Cysteine dioxygenase, here from Pseudomonadota, is an iron enzyme that oxidizes cysteine. The site in question is mostly strands and loops, with hydrophobic side chains lying among polar and charged ones.

Target sequence: MQASQSLDTFINGMTSLVDMHGDNEKEILQQGRVLLAELIADDSWLADEYRQGSADAYRQYLLYLDPQSRFSVVSFVWGPGQKTPVHDHTVWGMVGVMNGRELCEEFSIDFETGDLLKTGEHLIDPGGIDLVSPTIGDVHRVSNALDDRDSISIHVYGADIGRTSRHIFEENGSVKTFISGYSND

Starting minibinder, 71 residues long: QFNADDNLSPEEFERQLRLAQEAFAEEMRRRRARGGEETEEELESREAAFDMLLHQARYMRNNRALVRFLQ

Computed backbone of the complex, before any changes:
């Protein structure tokens, strides 16, 4: 487990934050993003099995689940042309790009009309971190911004995200519930 | 509609959510009983959207930063 020393350090730091701050997303994210920035600065710790893409769909590998499910750590691998649906998270989250480049498209819901409105987009280079939550902005679509190689990001969510009921927002205005699971179930 | 009031006790907050859930469930039963006006997919979409609002309300209550939005 030589490659997991960096991950263990990250896990211990995050555990201390959730022990100290409970559900206070502001404190957890403010300090947690520093820890995540350190983790993603070097990719040598990520075991090969959690780097493997697929031509069929992007992959999401559970790396760690807090015993009390207060946070989960997941590696995402996007091949060229792969993207998520437009979706939410219902909890806080951090997305740290470690390899490649990701495009994040941002959305909001107009509560009076129910309309899904695209509000922006941005590229995330290696070392970049996005924050999400119902407070910050929860609805996005993430895609690989490269057309010739995989992108890899480390995601941290304030729940067992693969077992959390979330929502997909379709272009026709439909909202659906979903539970994503993990690629290594 | 949810009333945004950061002075609600935890018990009163949950009571308001239960009342909203009950009202929504009754409205969905009425819509299904009408027949022909909406597909089952459209009705399920309304239910998913309501579920999203409930999750947001609970998240905002539990997170001090979001309570200000509900005022």
């Amino acid at each position: 487990m030589q490659a997991s020393q960096s991950l263990d350090t990250f896990i211990n730091g995050m555990t201390s934050l959730v022990d100290m701050h409970g559900d206070n997303e502001k404190e957890i994210l403010q300090q947690g993003r520093v820890l995540l920035a350190e983790l993603i600065a070097d990719d040598s710790w990520l075991a090969d099995e959690y780097r493997q893409g697929s031509a069929d769909a992007y992959r999401q590998y559970l790396l760690y689940l807090d015993p009390q499910s207060r946070f989960s750590v997941v590696s995402f691998v996007w091949g060229p042309g792969q993207k998520t649906p437009v979706h939410d998270h219902t909890v806080w989250g951090m997305v740290g790009v470690m390899n490649g480049r990701e495009l994040c498209e941002e959305f909001s819901i107009d509560f009076e009309t129910g309309d899904l409105l695209k509000t922006g987009e941005h590229l995330i280079d290696p070392g970049g971190i996005d924050l999400v939550s119902p407070t910050i902005g929860d609805v996005h679509r993430v895609s690989n911004a490269l057309d010739d190689r995989d992108s890899i990001s480390i995601h941290v969510y304030g729940a067992d995200i693969g077992r959390t009921s979330r929502h997909i927002f379709e272009e026709n205005g439909s909202v659906k519930t979903f539970i994503s699971g993990y690629s290594n179930d | 509609q949810f009333n945004a009031d950061d002075n609600l006790s935890p018990e009163e907050f949950e009571r308001q959510l239960r009342l909203a859930q009950e009202a929504f469930a009754e409205e969905m039963r009425r819509r299904r009983a009408r027949g022909g006006e909406e597909t089952e997919e459209e009705l399920e979409s309304r239910e998913a959207a309501f579920d999203m609002l409930l999750h947001q309300a609970r998240y905002m209550r539990n997170n001090r930063a979001l309570v200000r939005f509900l005022q």

The binder's second helix runs across the site, from target Val175 past Phe111, His167 and Phe169 to Pro134 and Glu25. Each round mutates the running best binder and is judged against it. Every structure, gain, loss and tie described here is computed rather than measured.

Problem 1. Binder Tyr59 hydrogen-bonds to target Glu25 and rests against Val91, Ser133 and Pro134, while binder Asn63 only grazes the target around Asn24. If p.Tyr59Gln/p.Asn63Lys went in, would the complex be more or less stable?

Solution. Less stable, by prediction. The variant cannot be placed reliably on the target. Losing the tyrosine's broad ring is a plausible cause, though the lysine may contribute.

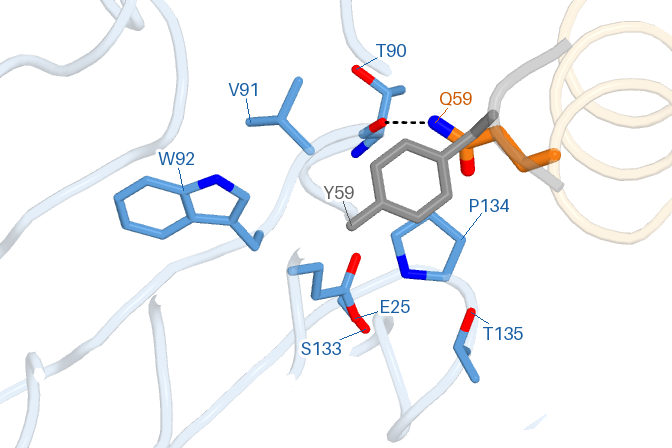
The p.Tyr59Gln mutation, old side chain gray and new one orange, with target residues including Glu25, Ser133 and Pro134 in blue. Throughout, dashed lines are the polar contacts of just the one model drawn; a bond that most other predictions lack is treated as absent in the text.

Problem 2. Binder Glu44, in the second helix, just brushes target Val175. Is p.Glu44Asp good or bad for binding?

Solution. Neither, as computed, so the starting design stays. The shorter aspartate keeps the charge and makes no lasting target contact, suggesting that the light touch matters little.

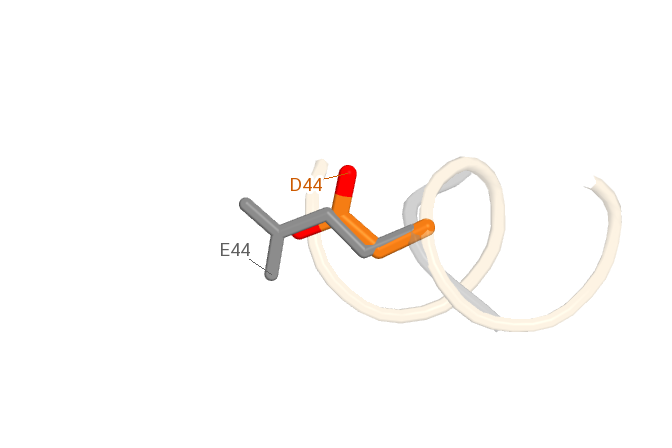
The p.Glu44Asp mutation, with no target residue near enough to draw.

Problem 3. In the same helix, binder Ala48 lies against target Val175 and Lys176, and binder Leu53 against target Phe111. Does p.Ala48Arg/p.Leu53Phe strengthen binding?

Solution. Yes, predicted binding strengthens, and both mutations carry forward. Arg48 keeps the alanine's partners, reaches target Thr177 and hydrogen-bonds to the Val175 backbone, while Phe53 meets target Phe111. Binder Arg46 gains a hydrogen bond to the backbone of target Glu112, although binder Ala49 and Asp51 let go of target Val175 and His167, respectively. Either the arginine's reach or the pairing of aromatic rings could be helping.

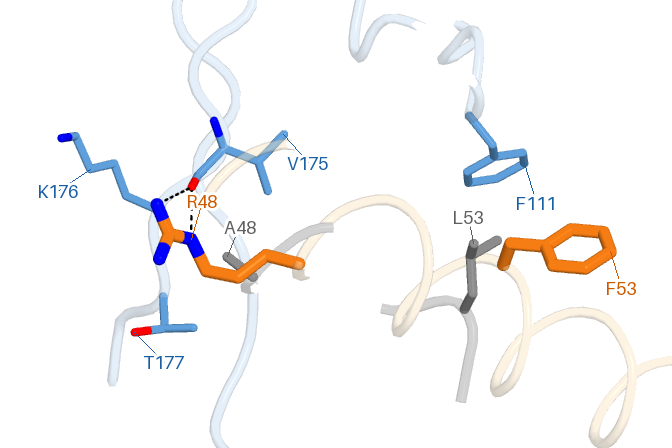
The p.Ala48Arg/p.Leu53Phe mutations with target Phe111, Val175, Lys176 and Thr177.

Problem 4. Binder Gln56, in the second helix, touches target Pro134, and binder Asn63, in the third, now leans on target Glu25. If p.Gln56Pro/p.Asn63Leu were made, would you call the result a stronger or weaker binder?

Solution. Much weaker, in the prediction, with no dependable binding position. Proline lacks the backbone hydrogen that a helix uses for bonding, so it may distort the main contact helix. Leucine could also be a poor neighbor for the target's glutamate.

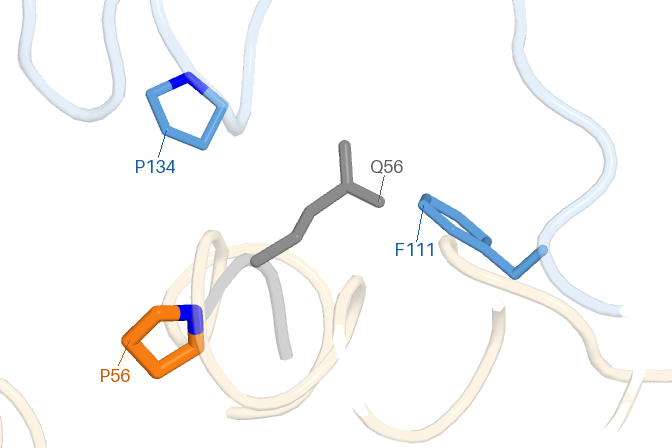
The p.Gln56Pro mutation with target Phe111 and Pro134, the variant laid onto the earlier design's pose.

Problem 5. Binder Arg48 lies along target Val175, Lys176 and Thr177, bonding to the Val175 backbone. In what direction, if any, would p.Arg48Ala move binding?

Solution. Downward, as modelled, so arginine stays. Alanine still touches target Val175 and Lys176 but gives up the hydrogen bond and Thr177. Binder Phe53 leaves target Phe111, and binder Arg46 and His55 lose bonds to the target backbone, while Ala49 and Asp51 recover their contacts. In this particular sequence, arginine seems to support contacts beyond its own.

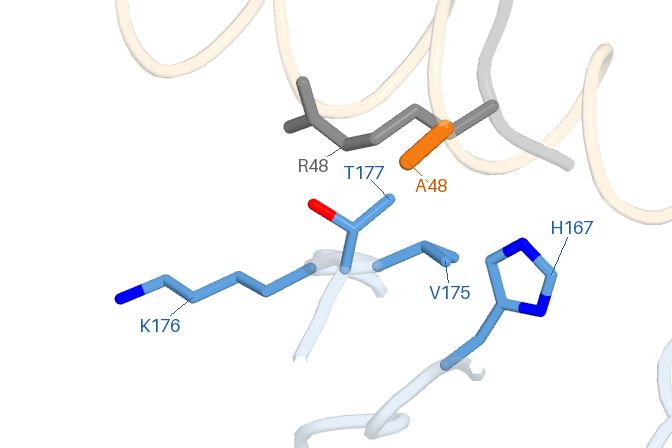
The p.Arg48Ala mutation with target His167, Val175, Lys176 and Thr177.

Problem 6. Binder Glu41, in the second helix, forms a salt bridge with target Lys176. Binder Tyr59 hydrogen-bonds to target Glu25 and the Trp92 backbone, and covers Ser133 and Pro134. If we introduced p.Glu41Leu/p.Tyr59His, should we expect improvement?

Solution. No, expect a steep decline. No trustworthy arrangement of the complex emerges. Leucine cannot form the salt bridge, and histidine, like glutamine earlier, probably cannot match tyrosine's reach and packing. Their separate costs are unknown.

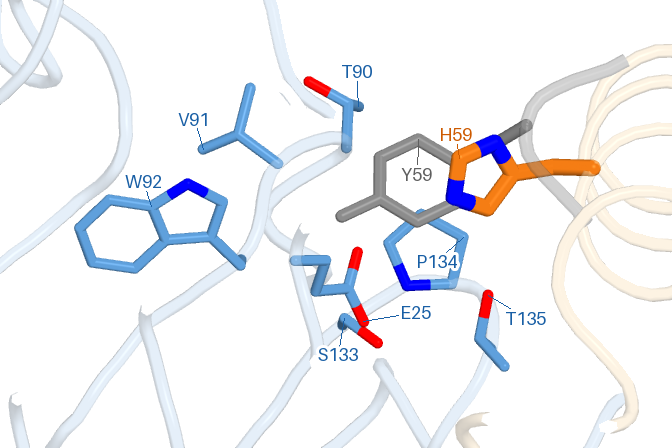
The p.Tyr59His mutation with target residues including Glu25, Trp92, Ser133 and Pro134.

Problem 7. Binder Met60, late in the second helix, rests on target Thr135. If p.Met60Phe went in, would the complex be more or less stable?

Solution. Far less stable, the prediction says. The binder's placement becomes uncertain, leaving no contacts to interpret. Perhaps a rigid ring cannot fit where flexible methionine does, given how this version of the helix sits.

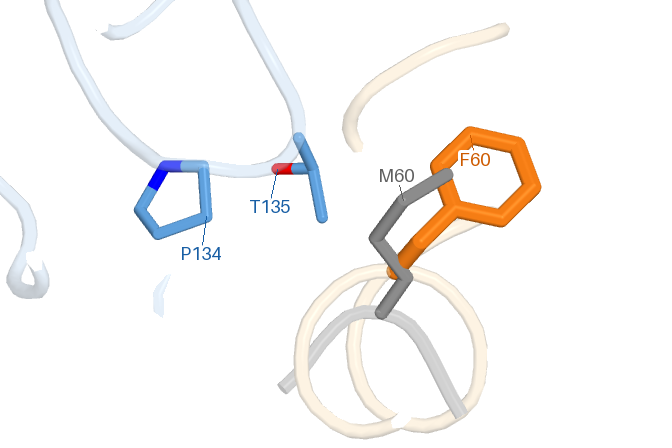
The p.Met60Phe mutation with target Pro134 and Thr135.

Problem 8. Binder Arg48 still contacts target Val175 through Thr177, and binder Met60 still touches target Thr135. Is the combination p.Arg48Ala/p.Met60Phe good or bad for binding?

Solution. Good, by computation, although each mutation loses alone, and the pair joins the running best. The binder shifts, with Phe60 against target Pro134 and Thr135, and Ala48 against target Val175 and Lys176. Binder Asp51 and the Met52 backbone gain hydrogen bonds to target His167. In exchange, binder Arg46 and His55 lose their bonds to the target backbone, and binder Glu41 nears the like-charged target Glu170. A small residue at position 48 may free the helix to settle where the ring fits, so each mutation's value depends on the other.

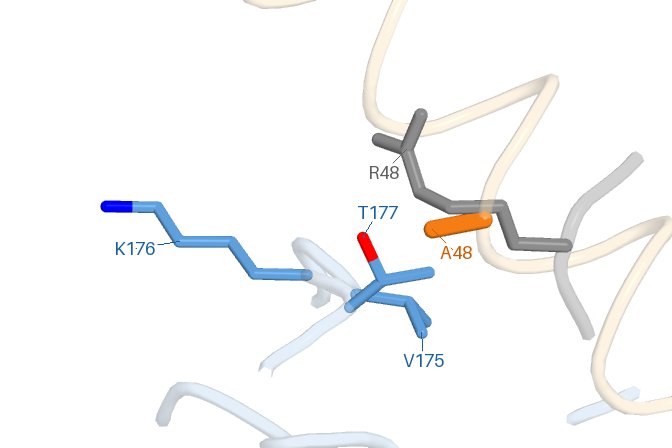
The p.Arg48Ala mutation with target Val175, Lys176 and Thr177.

Problem 9. Binder Asp6 sits in a loop and has no regular contact with the target. Does p.Asp6Pro strengthen binding?

Solution. Yes, modelled binding strengthens, and the proline is kept. It makes no regular contact either, and the backbone bond from binder Met52 to target His167 disappears, so contacts do not explain the gain. Proline might stiffen the loop.

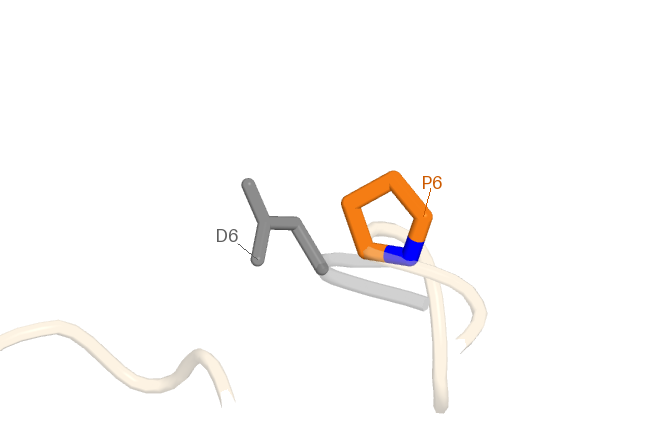
The p.Asp6Pro mutation, with no target residue close enough to show.

Problem 10. Binder Phe53 belongs to the contact helix but currently has no persistent target partner. If p.Phe53Ser were made, would the result be a stronger or weaker binder?

Solution. Far weaker, as predicted, and without a well-defined place on the target. Direct contacts offer no explanation. The large hydrophobic ring may support the binder's own fold in a way that small, polar serine cannot.

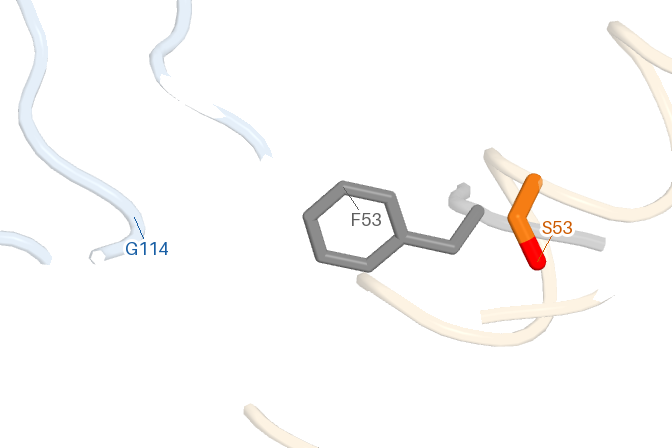
The p.Phe53Ser mutation with target Gly114.

Problem 11. Binder Ala48 and Ala49 both sit against target Val175, and the former also meets target Lys176. In what direction, if any, would p.Ala48Glu/p.Ala49Leu move binding?

Solution. Sharply downward, by prediction, with no convincing fit. Glutamate might seem a natural partner for the lysine, but either larger side chain could crowd this close approach. That would agree with Arg48 faring badly when Phe60 is present.

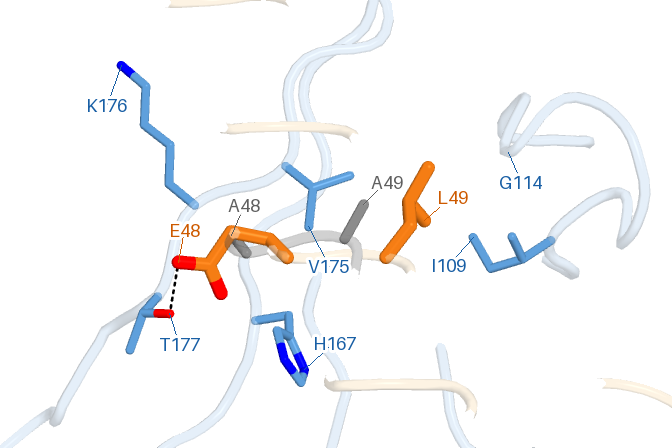
The p.Ala48Glu/p.Ala49Leu mutations with target residues including His167, Val175 and Lys176.

Problem 12. Binder Glu44 skims target Val175, while binder Arg68, in the third helix, lies against target Glu112 and forms a salt bridge with it. If we introduced p.Glu44Lys/p.Arg68Ser, should we expect improvement?

Solution. No, expect a large decline. Lys44 skims the same valine, but Ser68 has no sustained hold on the target. The lost charge pair is the likelier cause, although the two mutations are not separated.

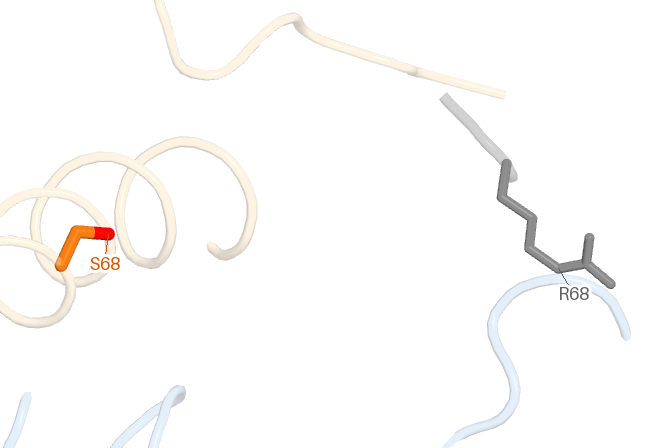
The p.Arg68Ser mutation, the old binder laid onto the new pose, with no target residue near enough to draw.

Problem 13. Binder Met52 nestles against target Ile109, His167 and Phe169, and binder Glu44 still grazes target Val175. If p.Glu44Lys/p.Met52Phe went in, would the complex be more or less stable?

Solution. More stable, as computed, and both mutations carry forward. Phe52 keeps the methionine's partners and restores the backbone hydrogen bond to target His167, while binder Tyr59 gains a bond to target Thr135. Lys44 remains peripheral. An aromatic ring plausibly suits this ring-rich patch, though the lysine may share the credit. Its presence here also points toward Ser68 as the trouble in round 12.

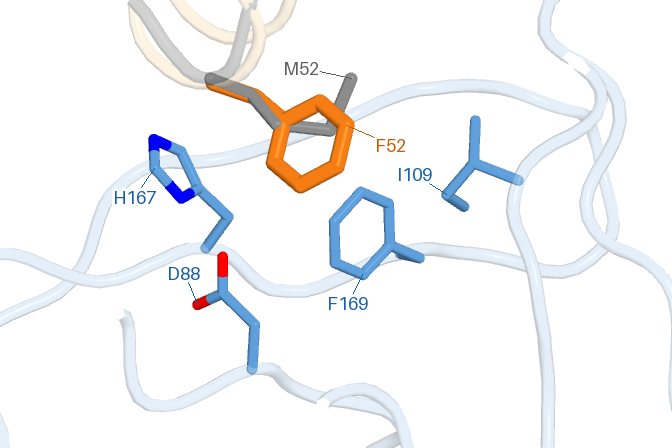
The p.Met52Phe mutation with target Asp88, Ile109, His167 and Phe169.

Problem 14. Binder Ala49 touches target Val175, and binder Phe60 covers target Pro134 and Thr135. Is p.Ala49Gly/p.Phe60Arg good or bad for binding?

Solution. Very bad, in the prediction. The binder sits differently, with Arg60 touching target Ile136 and hydrogen-bonding to the backbone there and at Thr135. Gly49 scarcely reaches target Gly173 and Val175. The new bonds apparently fail to repay the lost hydrophobic packing, and glycine may also loosen the helix.

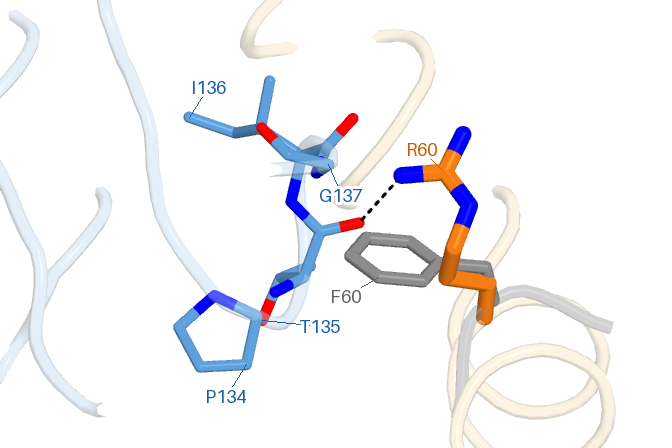
The p.Phe60Arg mutation with target Pro134 through Gly137, the old binder laid onto the new pose.

Problem 15. Binder Phe52 contacts target Ile109, His167 and Phe169, and binder Arg68 pairs with target Glu112. Does p.Phe52Leu/p.Arg68Thr strengthen binding?

Solution. No, predicted binding gets much weaker, and the geometry of the complex is left in doubt. Leucine may fill the patch less well than phenylalanine or the longer methionine, while threonine, like serine, cannot supply a salt bridge. Either loss could be responsible.

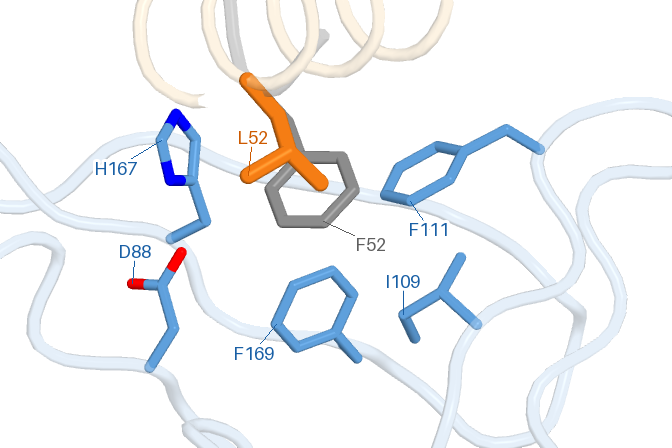
The p.Phe52Leu mutation with target Asp88, Ile109, Phe111, His167 and Phe169.

Problem 16. Binder Ser45, in the second helix, touches target Ser174 and hydrogen-bonds to the Val175 backbone. Binder Phe60 lies over target Pro134 and Thr135. If p.Ser45Arg/p.Phe60Gly were made, would you call the binder stronger or weaker?

Solution. Much weaker, as modelled. Arg45 forms a salt bridge with target Glu170 but loses the backbone bond and approaches the positive target Lys176. Gly60 hardly meets target Thr135, and binder Tyr59 loses its bond there. Binder Phe52, Phe53 and His55 gain contacts, but these seem unable to offset the disruption on either side of them.

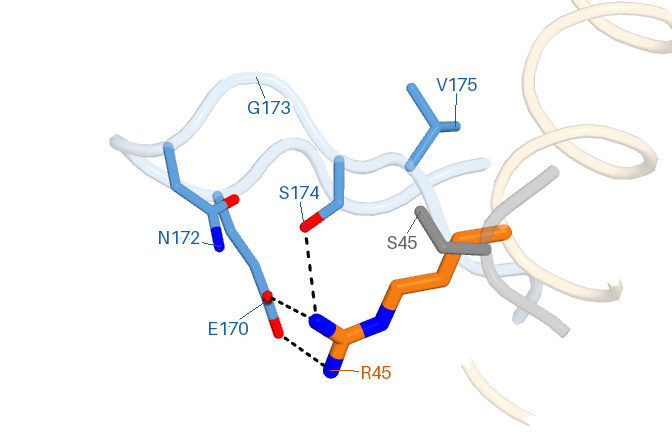
The p.Ser45Arg mutation with target Glu170 and Asn172 through Val175.

The overall best design comes from round 13 and differs from the start by p.Asp6Pro/p.Glu44Lys/p.Met52Phe/p.Leu53Phe/p.Met60Phe. It is predicted to bind far better than the starting design, through a confidently modelled interface.

Final sequence: QFNADPNLSPEEFERQLRLAQEAFAEEMRRRRARGGEETEEELKSREAAFDFFLHQARYFRNNRALVRFLQ

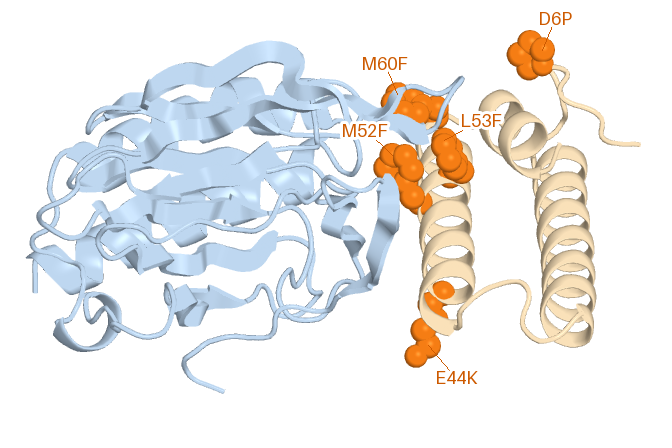
The whole final complex, target pale blue and binder pale orange, with side chains that differ from the start as orange spheres.

Against this target, the predictions favor a helix with an aromatic face. Binder Phe52 meets target Ile109, His167 and Phe169, binder Phe53 meets target Phe111 in the final model, and binder Tyr59 and Phe60 gather around target Pro134. Polar contacts frame that packing: binder Ser45 bonds to the backbone of target Val175, binder Asp51 to target His167, and binder Tyr59 to target Glu25 and Thr135, while the binder's positive Arg68 pairs with target Glu112.

They also favor alanines at binder positions 48 and 49 once Phe60 is present, and proline in the loop at position 6, whereas position 44 appears tolerant. The changes to avoid, several judged only in pairs, are putting proline or glycine in the contact helix, crowding target Val175, replacing the binder's aromatic residues with smaller or polar ones, and giving up its Arg68 salt bridge.